Biochemist: What are the two sequences?

Structural biologist: The target is a BON domain-containing protein from Hyphomicrobium, possibly just one domain: MPLPMVRRWAIYRVNGEVFVQVGAQPSQGLAATEALRMASASGATHHIVEQIISRRAAIEQYARLQAMHL

The starting binder is a nanobody, numbered sequentially rather than by an antibody scheme: QVQLVESGGGLVQPGGSLRLSCAASGFTVSTYTFAWFRQAPGKEREGVSWLWPSGISMTYVDSVKDRFTISRHNANNTVYLQMNMLKPEDTAIYYCAALRFNPEIELVFRLSYWGQGTQVTVSS

In silico complex, binder last:
């Protein structure tokens, strides 16, 4: 059986040649709003990227993103 | 062995157009993130446009939005940058860059493969 897949919009912060995922949202509009907030707060460019990934990977990445904010 | 070769640079008048090509060899382009970077004299190299692995998402730096279009042509394993309404401030060496990227594993990545660059000069 195919693995469950989810669509989300990842937010990448650009630091020169390095890209760091700093969040993800379930809709393009939510991602755009958050990316604007992050760009304003940091002064860095942010990109919104549509992703289709497994539900397991999405859950694991969310946990990793929360840990990075500690 | 991954190789990227840029071509299509040259001298063009303000308001003109150029199409840059990035011919890729040694891999299938559908699983790679591609980017165009440029470096003007005396400035740091800056990102211009990105084509993400899904093939659906394309992003641009604000200064080129609505003037530049990045695209992928799988049949000839080539990525393009269509540059319209060129301005003198677009004058730079343009570099193609790529990375195999797995969004299920990686939160941080760096573009690992770079071409040698192609000169674009926008001048009267």
């Amino acid at each position: 059986m195919p693995l469950p897949m989810v669509r989300r919009w990842a937010i990448y912060r650009v630091n020169g040649e390095v890209f760091v995922q700093v969040g993800a949202q379930p809709s393009q509009g939510l991602a755009a709003t958050e990316a604007l907030r992050m760009a304003s707060a940091s002064g860095a460019t942010h990109h919104i990227v549509e992703q289709i990934i497994s539900r397991r990977a999405a859950i694991e990445q969310y946990a990793r993103l929360q840990a990075m904010h500690l | 062995q991954v190789q990227l070769v840029e071509s299509g640079g040259g001298l063009v008048q303000p308001g003109g157009s150029l199409r840059l090509s990035c011919a890729a060899s040694g891999f299938t382009v559908s699983t790679y993130t591609f980017a165009w970077f440029r470096q003007a004299p005396g400035k740091e190299r800056e990102g211009v446009s990105w084509l993400w692995p899904s093939g659906i998402s394309m992003t641009y730096v604000d200064s080129v939005k609505d003037r530049f279009t990045i695209s992928r042509h799988n049949a000839n394993n080539t990525v393009y940058l269509q540059m319209n309404m060129l301005k003198p401030e677009d004058t730079a060496i343009y570099y193609c860059a790529a990375l195999r990227f797995n969004p299920e594993i990686e939160l941080v990545f760096r573009l690992s493969y770079w071409g040698q660059g192609t000169q674009v000069t926008v001048s009267s």

Biochemist: Where does it sit?

Structural biologist: On a sheet and neighboring helix. Its CDR3 pairs backbone to backbone with target Glu17, Phe19 and Gln21 and reaches helical Gln61 and Arg64, while CDR2 covers target His47 and Val49. Every structure and binding outcome here is computed, not measured.

Biochemist: What happens with p.Trp52Ile in CDR2 and p.Arg110Asn in CDR3?

Structural biologist: Predicted binding is weaker, so the start remains the running best. No reliable pose emerges. Losing tryptophan's broad cover of target Tyr12, Phe19, His47 and Val49 could matter, as could losing arginine's salt bridge to target Glu17.

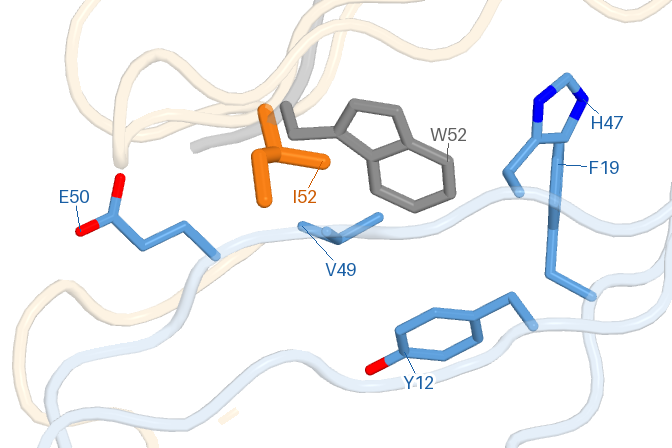
p.Trp52Ile overlaid on the earlier pose near target Tyr12, Phe19, His47 and Val49, with the old side chain gray, the new orange and target residues blue. Dashes in these pictures mark polar contacts in a single prediction; the text counts only contacts that most of the models share.

Biochemist: And p.Ser54Asp in CDR2, with p.Phe109Tyr and p.Leu111Phe in CDR3?

Structural biologist: Predicted binding is much stronger, and all three enter the running best. Binder Asp54 has no persistent contact, and Tyr109 keeps phenylalanine's contacts with target Tyr12 and Phe19. Phe111 adds packing against target Glu17. Its larger ring may fill space better, but no edit is isolated.

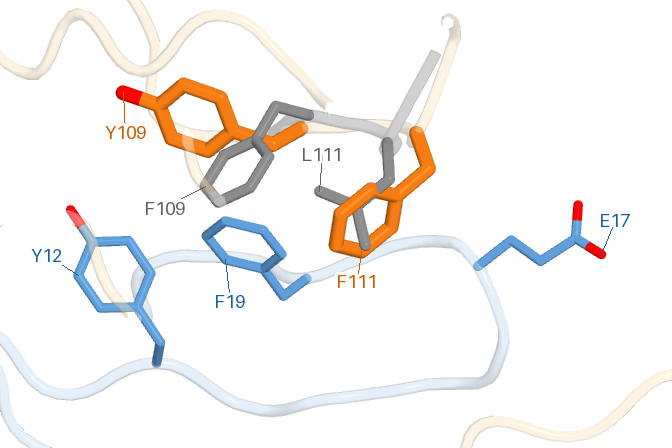
p.Phe109Tyr and p.Leu111Phe beside target Tyr12, Glu17 and Phe19.

Biochemist: What about p.Thr59Tyr in CDR2, with p.Leu107Val and p.Val108Pro in CDR3?

Structural biologist: The calculation strongly disfavors this candidate and cannot place it reliably. Thr59 hydrogen-bonds to target His47, Leu107 lies against the target helix, and Val108 against target Val20. Proline might distort the paired strand, though any of these edits could contribute.

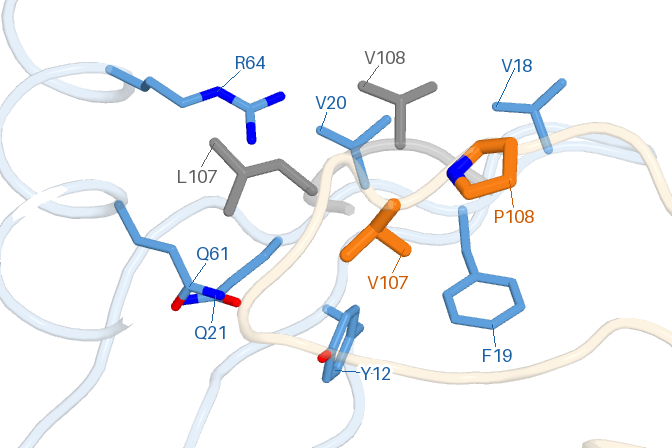
p.Leu107Val and p.Val108Pro overlaid on the earlier pose near target Val20, Gln21 and Arg64.

Biochemist: How do p.Pro103Tyr, p.Glu104Asp and p.Leu107Phe fare, all in CDR3?

Structural biologist: They are predicted to destabilize the complex greatly. Tyr103 trades proline's contacts with target Gln51, Ile53 and Gln61 for Val49, and the shorter Asp104 loses the hydrogen bonds to target Ser54. Phe107 reaches target Met68, but the loop seems to sit less well.

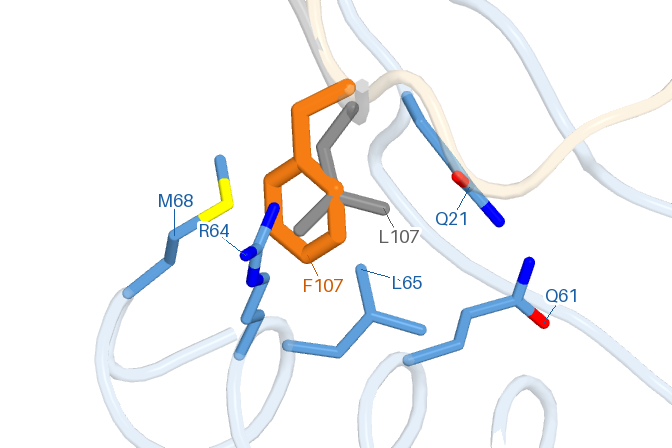
p.Leu107Phe beside target Gln61, Arg64, Leu65 and Met68.

Biochemist: What do p.Phe101Val and p.Ile105Thr do in that loop?

Structural biologist: The calculation favors them, and both join the running best. Val101 only grazes target Tyr12 and Phe19, where phenylalanine packed, while Thr105 retains the backbone hydrogen bond to target Arg64. The contacts don't explain the gain.

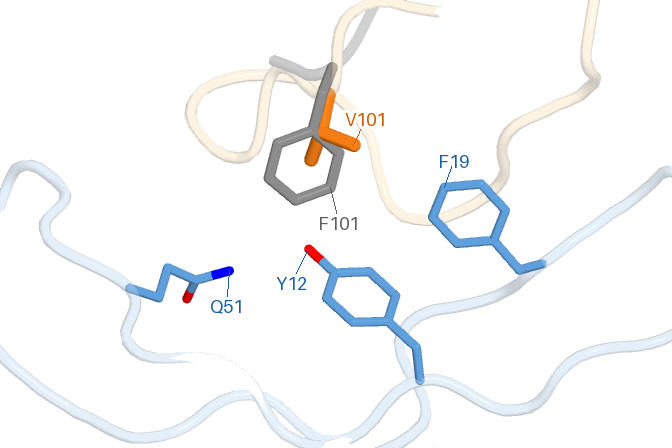
p.Phe101Val beside target Tyr12 and Phe19.

Biochemist: And p.Glu104Leu, p.Leu107Phe and p.Tyr109Val?

Structural biologist: Predicted binding is weaker. Leu104 leaves target Ile53 and Ser54 for Tyr12 and Val49, and Phe107 again adds target Met68. Val109 keeps its backbone pairing but loses the ring's packing on target Tyr12 and Phe19. The new hydrophobic contacts apparently don't compensate.

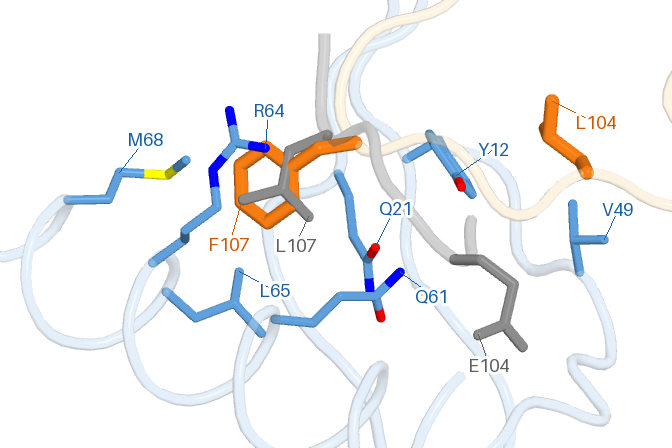
p.Leu107Phe and p.Glu104Leu with target Tyr12, Val49, Arg64 and Met68.

Biochemist: What about p.Leu107Ile alone?

Structural biologist: Predicted binding is essentially unchanged, and the running best keeps leucine. Isoleucine preserves the pairing with target Gln21 and packing on Gln61 and Arg64, exchanging Leu65 for Met68. A similarly sized hydrophobic side chain seems to serve equally well.

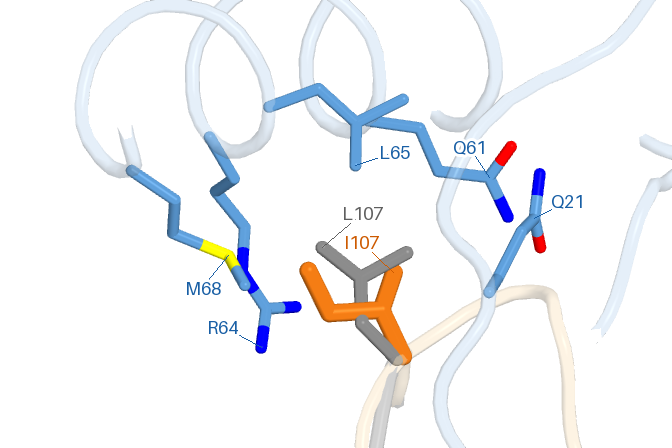
p.Leu107Ile beside target Gln21, Arg64, Leu65 and Met68.

Biochemist: And p.Leu107Pro?

Structural biologist: That edit is strongly disfavored by the calculation. No dependable pose remains. Proline lacks a backbone NH and restricts the chain, which probably disrupts leucine's pairing with target Gln21.

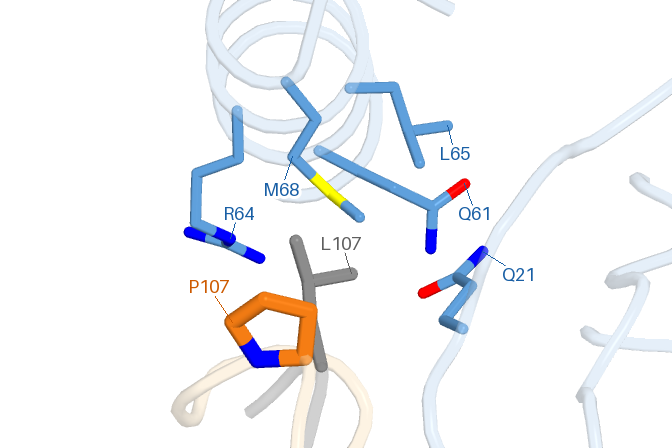
p.Leu107Pro with target Gln21, Gln61 and Arg64.

Biochemist: How about p.Glu104Gly with p.Tyr109Phe?

Structural biologist: The pair is predicted to destabilize the complex. Gly104 makes a backbone hydrogen bond to target Gln61 but gives up Ile53 and Ser54. Phe109 still pairs with target Phe19, yet packs only against Tyr12. Glycine may also loosen the loop, though the effects can't be separated.

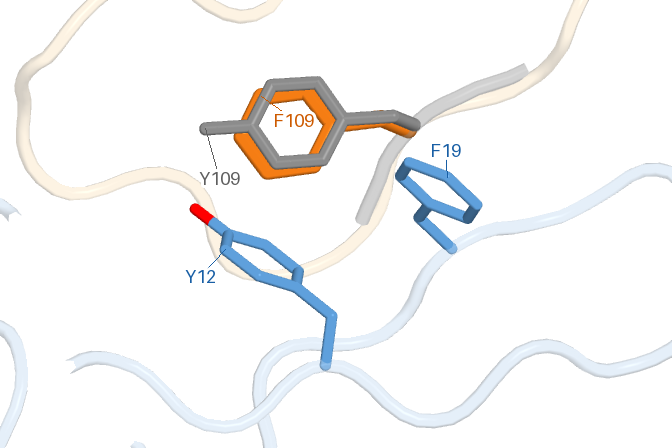
p.Tyr109Phe beside target Tyr12 and Phe19.

Biochemist: What comes of p.Ser57Asp in CDR2, with p.Tyr109Phe and p.Phe111Glu?

Structural biologist: Predicted binding is far weaker. The pose is too uncertain to read. Binder Ser57 only brushes the target, whereas Phe111 rests on target Phe19 and pairs with Glu17. Glutamate there could both sacrifice packing and repel Glu17.

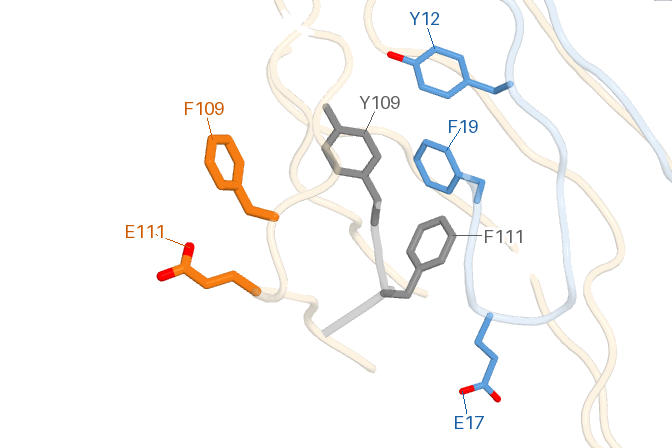
p.Tyr109Phe and p.Phe111Glu overlaid on the earlier pose near target Tyr12, Glu17 and Phe19.

Biochemist: And p.Leu107Lys by itself?

Structural biologist: The calculation disfavors it heavily. Pairing with target Gln21 survives, but of leucine's packing on Gln21, Gln61, Arg64 and Leu65, only Arg64 remains. A positive charge probably suits this partly hydrophobic spot poorly, especially beside an arginine.

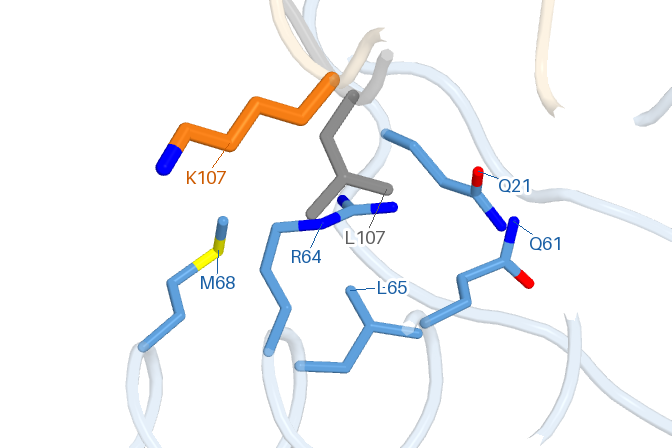
p.Leu107Lys beside target Gln21, Gln61, Arg64 and Leu65.

Biochemist: What about p.Glu104Arg, p.Tyr109Ile and p.Phe111Trp?

Structural biologist: Together they are predicted to destabilize the complex severely. With no trustworthy pose, causes are speculative. Arginine may not reproduce glutamate's hydrogen bonds to target Ser54, isoleucine removes a ring from target Tyr12 and Phe19, and tryptophan may crowd target Glu17.

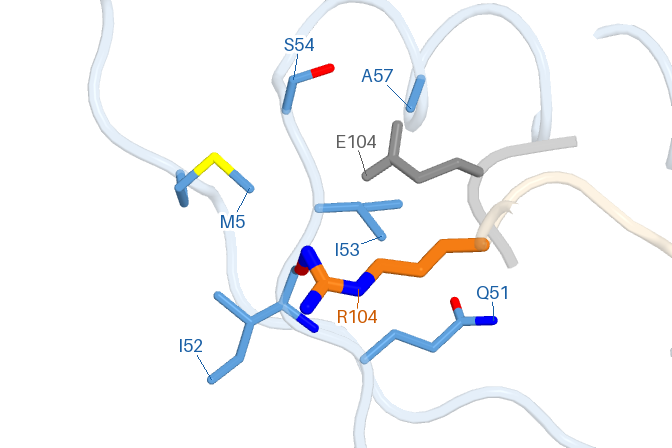
p.Glu104Arg near target Ile53, Ser54 and Ala57.

Biochemist: And p.Ser57Gln with p.Val101Glu?

Structural biologist: Predicted binding is much weaker. Gln57 gains packing on target Val49 and a hydrogen bond to the Glu50 backbone, but binder Thr59 loses target His47, and Pro103 loses target Gln51 and Ile53. Glu101 finds no lasting partner; its charge may be unwelcome near the target's aromatic rings.

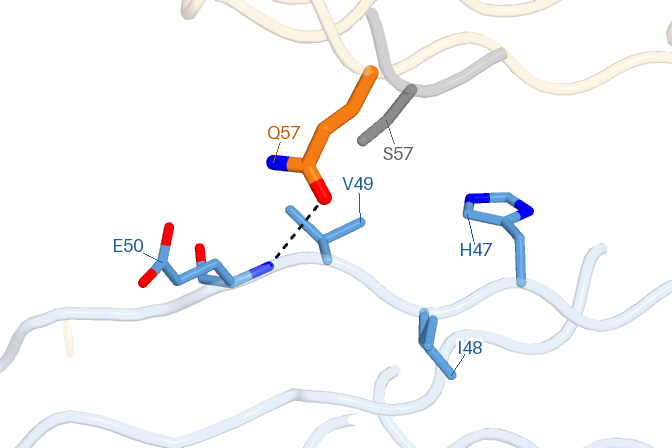
p.Ser57Gln beside target His47, Val49 and Glu50.

Biochemist: How do p.Pro103Val, p.Tyr109Ile and p.Phe111Tyr do?

Structural biologist: They are strongly disfavored by the calculation. No convincing pose appears. Proline may shape the loop against target Ile53, while the rings at binder positions 109 and 111 cover target Phe19. Which change matters most is unresolved.

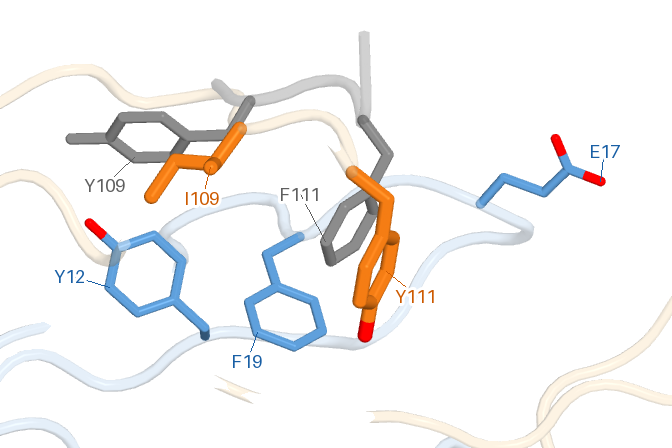
p.Tyr109Ile and p.Phe111Tyr with target Tyr12, Glu17 and Phe19.

Biochemist: What about p.Met58Ile in CDR2 with p.Phe111Val?

Structural biologist: This candidate's predicted binding is far weaker. Binder position 58 hardly meets target His47 either way. Val111 loses both the packing on target Phe19 and the backbone pairing with Glu17, making it the likelier, though unproven, cause.

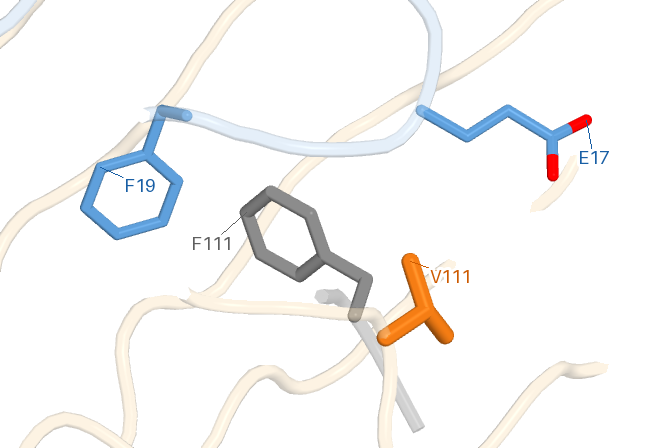
p.Phe111Val beside target Glu17 and Phe19.

Biochemist: And p.Leu99Val, near the start of CDR3?

Structural biologist: It is predicted to stabilize the complex and joins the running best. Valine packs on target Phe19, as leucine did. Binder Thr33 gains target Phe19, Trp52 exchanges target Val49 for Val14, Asp54 picks up target Val49, and Tyr109 loses target Tyr12. The smaller side chain may let its neighbors settle differently.

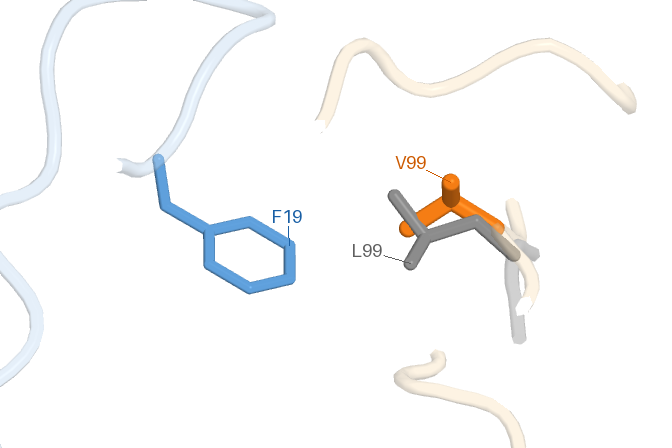
p.Leu99Val beside target Phe19.

Biochemist: Which design comes out best overall?

Structural biologist: That one, carrying p.Ser54Asp, p.Leu99Val, p.Phe101Val, p.Ile105Thr, p.Phe109Tyr and p.Leu111Phe. Its predicted binding is much stronger than the start's, with a confidently modelled interface.

Its sequence is: QVQLVESGGGLVQPGGSLRLSCAASGFTVSTYTFAWFRQAPGKEREGVSWLWPDGISMTYVDSVKDRFTISRHNANNTVYLQMNMLKPEDTAIYYCAAVRVNPETELVYRFSYWGQGTQVTVSS

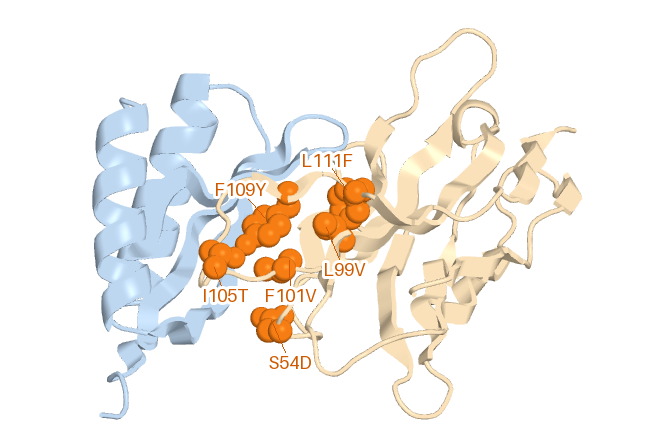
The final complex, target pale blue and binder pale orange, with side chains that differ from the start as orange spheres.

Biochemist: So what does this target want from a binder?

Structural biologist: The predictions favor a CDR3 strand whose positions 107, 109 and 111 pair with target Gln21, Phe19 and Glu17. Position 107 suits leucine or isoleucine against the helix. Around target Phe19, they favor Tyr109 and Phe111, with compact valines at 99 and 101. They also favor keeping binder Pro103 against target Ile53, Glu104 hydrogen-bonded to target Ser54, Trp52 across the sheet and Thr59 at target His47.

They argue most directly against proline or lysine at 107. Replacing Glu104, putting valine or isoleucine at 109, shrinking 111, or placing glutamate at 101 or 111 also looks unfavorable, though that evidence comes only from combined edits.